Researcher: The target is a DUF3768 domain-containing protein from Alphaproteobacteria. Its site combines a strand with neighbouring helices and loops.

Target sequence: MTSREDVLVIRRLNDELRQKCRDGRVLITQGVLSLPQDLIRKVLTAIEAFDTFTPDNDPYGEHDFGSVKVDGTLVFWKIDYYDRTMEAGSPDPSDPDVTTRVLTIMLAEEY

Starting 72-residue minibinder: LEEFIEKYGEDFGVLAPASQFDEFPDDDYYVLLVKRDGKYYIALEEKETKDIDPDSLREITKEEFEEYISQI

This is the structural model for those sequences.
């Protein structure tokens, strides 16, 4: 069971990864890489600046998923929590010592 | 990584602060590592603008790519 304190820690870790590439892996799909370079730049900027979390789109408050629409292109981003071997889910996403955090940036049609 | 490849394909990018790499001690950049069409590339991206420095783009070997990944 995730406590309120654990959710706030998870949120902070997720925000640091999205905003600063800190303590995790940031993967960009082939679809996003195939976009024009100016559009890729705008997409990455929009994801870094994303702050429109609501109870409907972020019901657990973890800041682990969102979307941006840039010049008509819809891009999703999501953070997944793996154990250190990346063979299974993290035993405790609030603990960075046992978690590999992965941010994936993908086209909506790749989701 | 195999699960990512199965879902999204073999071509992908990895982004990380340049300061995590021994070769790139500059806190103002990210390193972008790219696998595309069986080839491997590295480039520097400025953190504030997200611009790729065109002079920094170069093809690298698979072994170099794996070495850079290991530093993340």

How do they meet?

Modeller: Every structure and outcome here is computed, and nothing is measured. The binder's first strand pairs with the target, with D11, G13 and L15 making backbone hydrogen bonds to target Q30, I28 and V26. Binder F4 and Y8 rest around target T29, while binder K50 and D51 form salt bridges with target E48 and R41.

Researcher: What is the impact of changing the binder's D to N at position 11, K to F at 50 and D to E at 51?

Modeller: Predicted binding strength increases, making this candidate the incumbent. N11 adds a hydrogen bond to target Q30. Both salt bridges go, but F50 lies across target R41, L44, T45 and E48, and E51 still touches R41. A broad ring may suit that helical surface, though no substitution earns the credit alone.

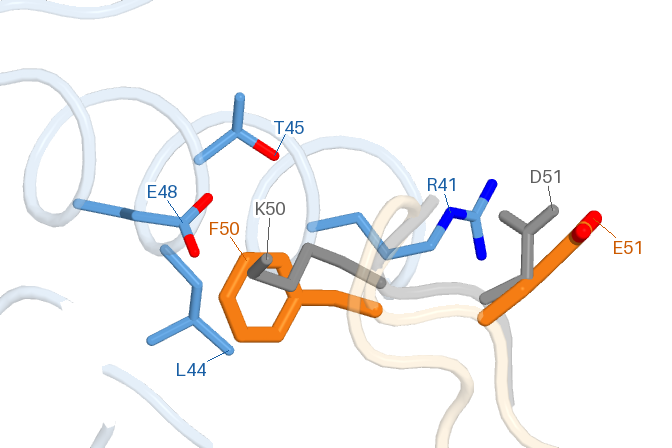
K to F at position 50 and D to E at 51 beside target R41, L44, T45 and E48, with old side chains gray, new ones orange and target residues blue. Here and below, any dashes link polar atoms that lie close in one sampled model; some don't hold up in repeat predictions, and the text doesn't count them.

Researcher: Is it bad news to change A to V at position 16, Y to T at 30, E to A at 51 and I to M at 69?

Modeller: Yes, very bad news for predicted binding. The binder cannot be placed reliably. Y30 previously touches target K20 and C21, and E51 target R41, so shortening both may remove support.

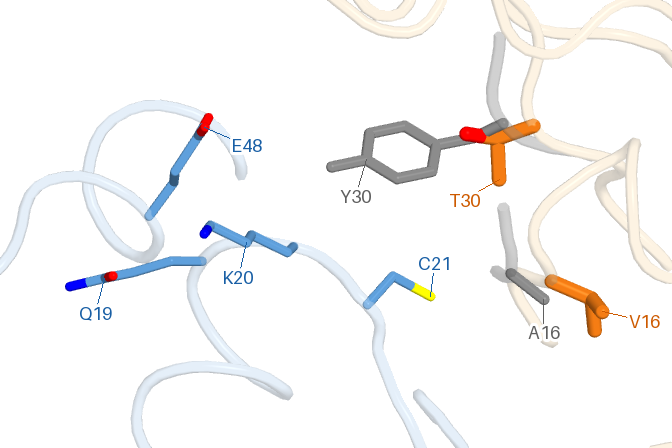
Y to T at position 30 and A to V at 16, near target K20 and C21.

Researcher: Would E to K at position 10, T to I at 49 and F to V at 50 make binding worse or better?

Modeller: Far worse, in the prediction. No trustworthy arrangement emerges. Valine is probably too short to replace F50 along the target helix, though the other substitutions may contribute.

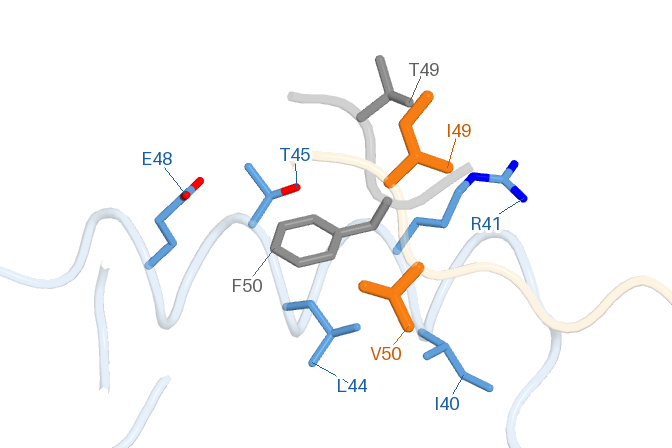
F to V at position 50 and T to I at 49, overlaid on the earlier pose near target R41 and L44.

Researcher: Identify the impact of Y to S at position 8, P to W at 17 and E to V at 45.

Modeller: Modelled binding strength falls sharply. Y8's contacts with target T29, T104, M106 and E110 give way to S8 touching target L27, and binder F50 leaves target E48. W17 gains a hydrogen bond to target K20's backbone, apparently without compensating.

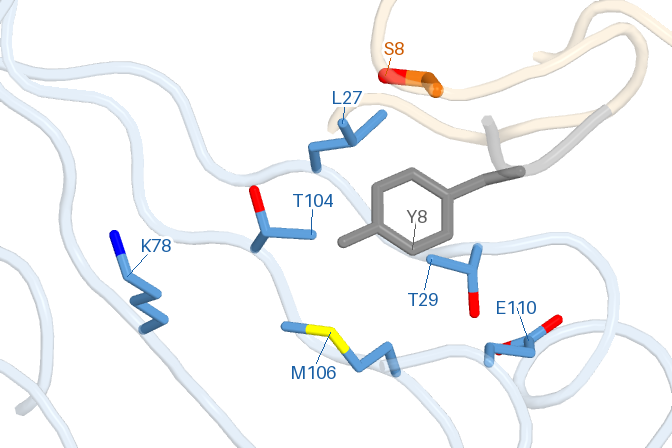
Y to S at position 8, near target L27, T29, T104 and M106.

Researcher: Are G to Y at position 13, V to T at 14 and E to W at 51 bad news?

Modeller: Yes, expected binding is much weaker. The complex has no dependable geometry. G13 bonds to target I28's backbone, and a bulky tyrosine might crowd that pairing.

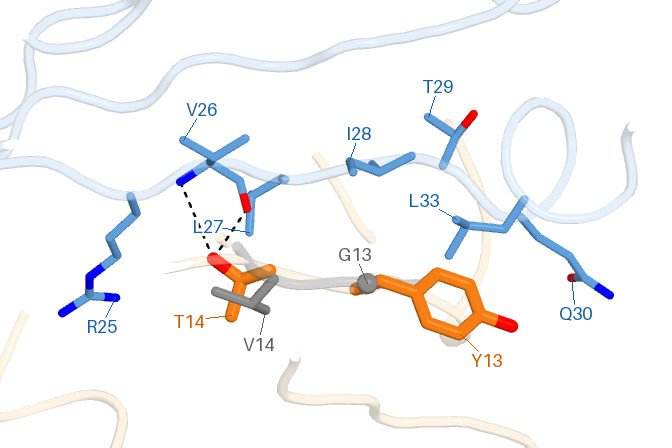
G to Y at position 13 and V to T at 14, near target L27, I28 and L33.

Researcher: Would F to W at position 4, N to V at 11 and F to Y at 50 be worse or better?

Modeller: Neither, as predicted, so the incumbent stays. Y50 retains most of the ring's packing and hydrogen-bonds to target E48, while V11 keeps the backbone pairing with target Q30. W4 moves to target R25, and binder Y8 sheds contacts without evident net cost.

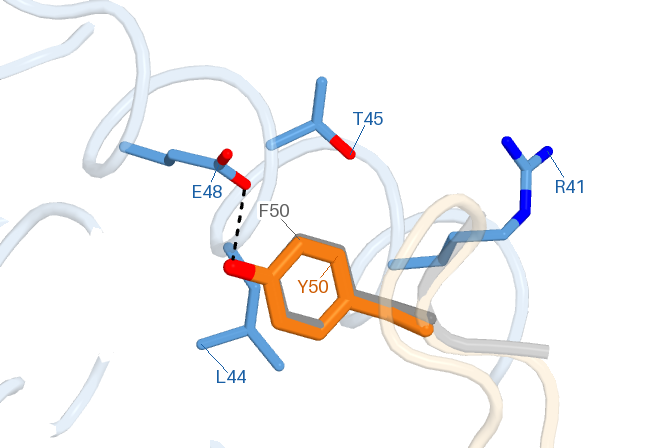
F to Y at position 50, beside target R41, L44, T45 and E48.

Researcher: What follows from Y to Q at position 8, G to A at 13, V to I at 14 and V to T at 34?

Modeller: Computed binding strength increases, and this becomes the incumbent. A13 keeps the bond to target I28 and reaches target L33, suggesting that its methyl fills a small hydrophobic space. Q8 settles on target L27, while binder F4 moves to target R25 and M86. Any of these could contribute.

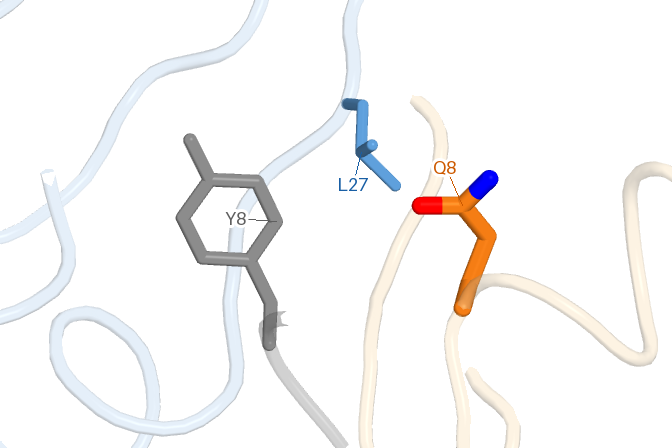
Y to Q at position 8 beside target L27, with the old binder overlaid on the new pose.

Researcher: Is it bad news to change F to L at position 4, A to L at 13 and L to F at 15?

Modeller: Yes, predicted binding suffers greatly. L4 loses F4's hold on target R25, M86 and V102. L13 and F15 both press against target I28, but the binder shifts, perhaps because its strand is now too bulky.

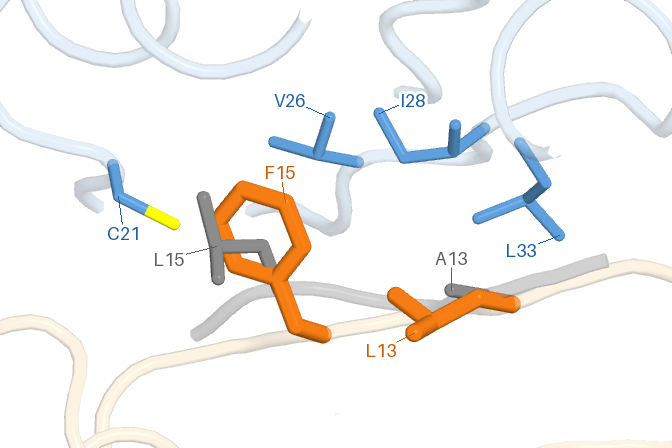
A to L at position 13 and L to F at 15, near target V26, I28 and L33.

Researcher: Would F to Y at position 4, A to F at 13 and T to D at 49 hurt or help?

Modeller: They hurt modelled binding badly. Of F4's partners, Y4 keeps only target M86. F13 still touches target L33, but binder F50 loses target R41 and T45, so the disturbance seems to span the interface.

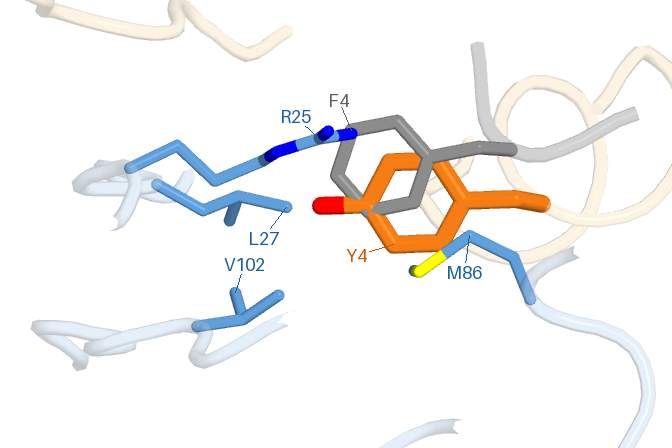
F to Y at position 4, near target R25, M86 and V102.

Researcher: Identify the impact of D to N at position 37, Y to F at 41 and E to M at 45.

Modeller: Predicted binding strength increases, and all three carry forward. Where E45 only grazes target L44, M45 nestles against it, pairing two hydrophobic side chains. That is the likeliest explanation, since binder positions 37 and 41 make no lasting target contact, but it is not isolated.

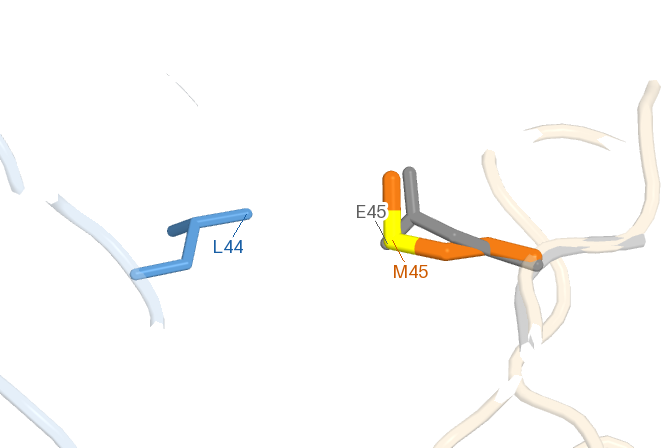
E to M at position 45, beside target L44.

Researcher: Are N to H at position 11, L to V at 15 and F to T at 50 bad news?

Modeller: Yes, computed binding is far weaker. H11 loses the hydrogen bonds to target Q30, V15 leaves target C21, and T50 gives up target L44, T45 and E48. The latter two side chains probably lack the reach.

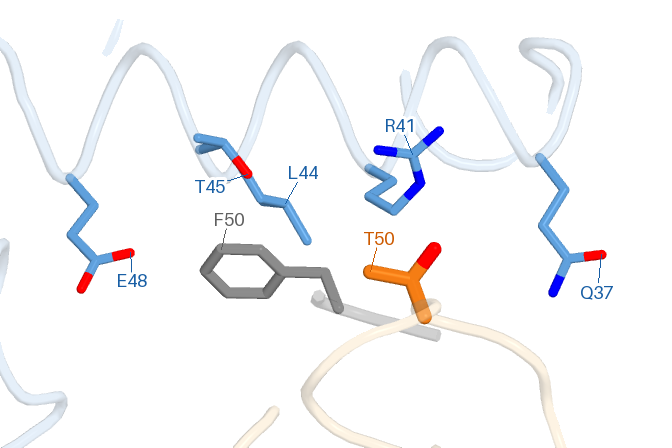
F to T at position 50, near target Q37, R41 and L44.

Researcher: Would N to H at position 11, A to I at 13 and F to V at 50 be worse or better?

Modeller: Much worse, by prediction. H11 retains only backbone pairing with target Q30, which I13 now touches. The binder shifts, and V50 sits at target Q37, I40 and R41, abandoning most of the ring's former patch.

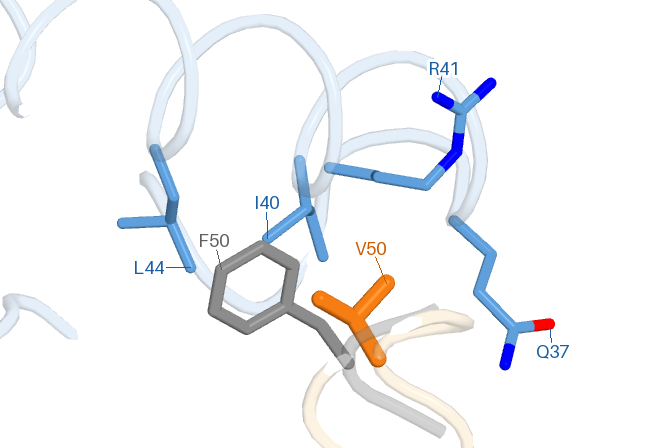
F to V at position 50 near target Q37, I40 and R41, with the old binder overlaid on the new pose.

Researcher: What is the effect of N to Q at position 11, F to V at 12 and I to E at 69?

Modeller: Expected binding strength decreases. Q11 lacks N11's side-chain hydrogen bond to target Q30, and V12 loses F12's contact with target L27. E69 forms a salt bridge with target R25, but binder F4 loses that arginine, possibly through competition.

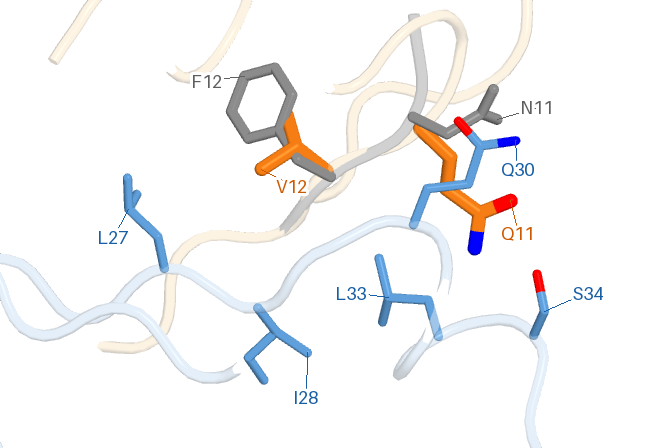
N to Q at position 11 and F to V at 12, near target L27, Q30 and L33.

Researcher: Is it bad news to change F to V at position 4, F to W at 12, Q to W at 20 and E to W at 51?

Modeller: Yes, very bad news for modelled binding. V4 trades target R25, M86 and V102 for L27. The tryptophans add bulk without firm new partners, and binder L15 slips off target C21.

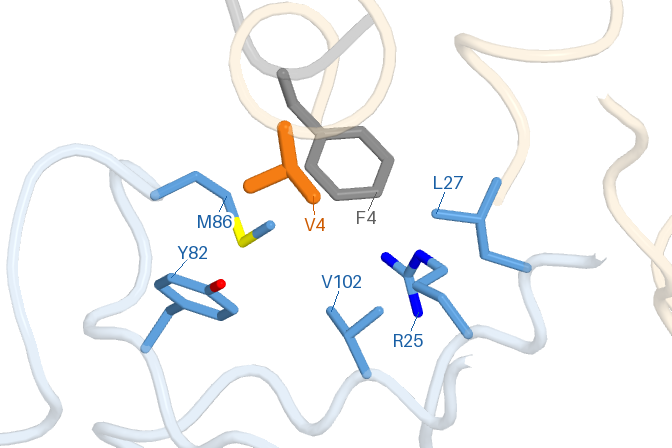
F to V at position 4, near target R25, L27, M86 and V102.

Researcher: Would I to W at position 14, Q to V at 20, Y to W at 30 and I to W at 69 weaken or strengthen binding?

Modeller: They are predicted to weaken it. W14 spreads from target L27 to R25, V26 and V102, W30 adds target K20, and W69 engages target R25 and M86. These gains do not explain the decline, though binder F4 does lose target R25.

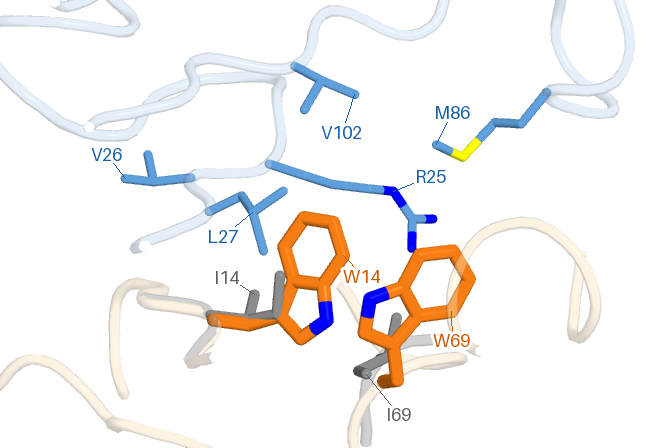
I to W at positions 14 and 69, near target R25, L27, M86 and V102.

Researcher: Identify the impact of I to V at position 14, P to N at 17, F to K at 50 and E to D at 51.

Modeller: Predicted binding strength is about unchanged, and the incumbent stays. K50 and D51 restore the salt bridges to target E48 and R41, while N17 hydrogen-bonds to the backbone of target K20 and C21. Charge pairing appears a workable alternative to ring packing.

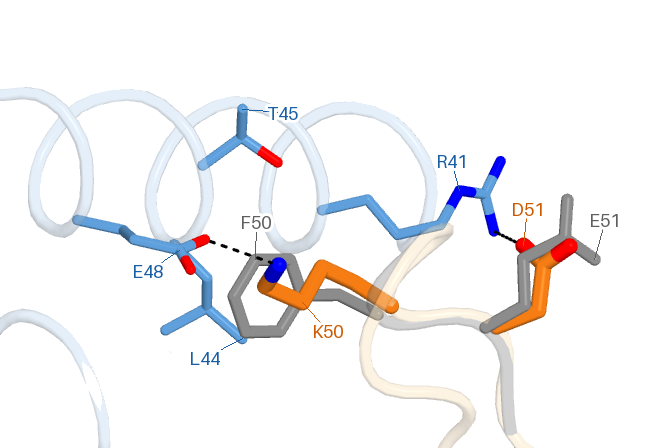
F to K at position 50 and E to D at 51, beside target R41 and E48.

Researcher: Are F to M at position 4, A to L at 13 and F to L at 50 bad news?

Modeller: Yes, computed binding drops steeply. M4 loses target R25 and M86, L13 presses on target I28, and L50 holds only target R41. Hydrophobicity without the matching shape seems insufficient.

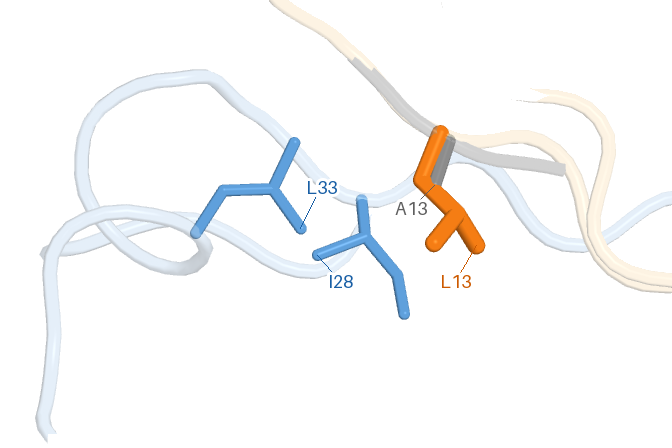
A to L at position 13, beside target I28 and L33.

Researcher: Would F to V at position 12, A to G at 13, Y to F at 30 and M to R at 45 be worse or better?

Modeller: Worse, as modelled. G13 loses target L33, R45 leaves target L44, and F30 only brushes target C21, although V12 keeps target L27. This fits useful roles for A13 and M45 without proving either.

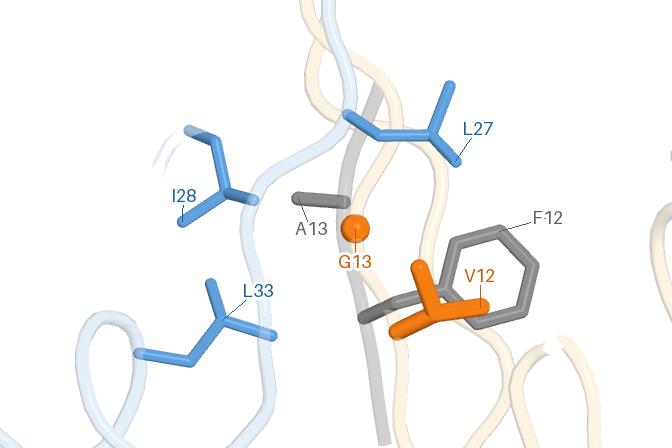
A to G at position 13 and F to V at 12, near target L27, I28 and L33.

Researcher: Which design is best overall?

Modeller: The incumbent, with a confidently modelled interface and far better predicted binding than the start. It carries N11, F50 and E51, then Q8, A13, I14 and T34, then N37, F41 and M45.

Final sequence: LEEFIEKQGENFAILAPASQFDEFPDDDYYVLLTKRNGKYFIALMEKETFEIDPDSLREITKEEFEEYISQI

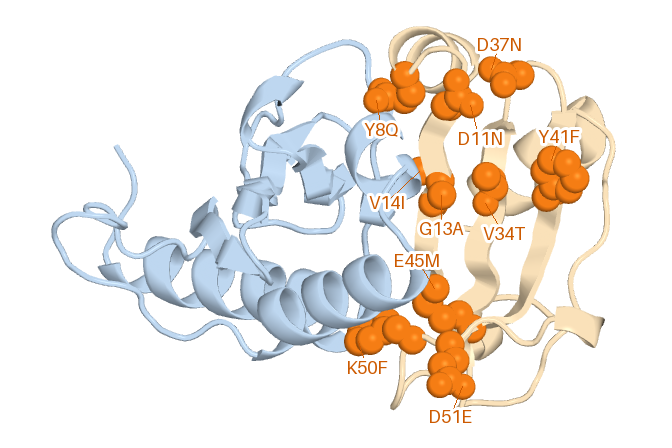
The whole final complex, with the target pale blue, the binder pale orange and side chains that differ from the start as orange spheres.

Researcher: What does this target want from a binder?

Modeller: The predictions favor a strand whose positions 11, 13 and 15 pair with the backbone of target Q30, I28 and V26. Asparagine at 11 adds a side-chain hydrogen bond, alanine at 13 meets target L33, and leucine at 15 covers target C21. Between them, binder F12 and I14 rest on target L27.

Around that strand, they favor phenylalanine at 4 against target R25, M86 and V102, and methionine at 45 against target L44. Position 50 suits a side chain spanning target R41 to E48, either an aromatic ring or lysine accompanied by aspartate at 51.

They disfavor side chains larger than alanine at 13, aliphatic replacements at 4, and valine, threonine or leucine at 50. Because the substitutions come in groups, each preference remains an inference.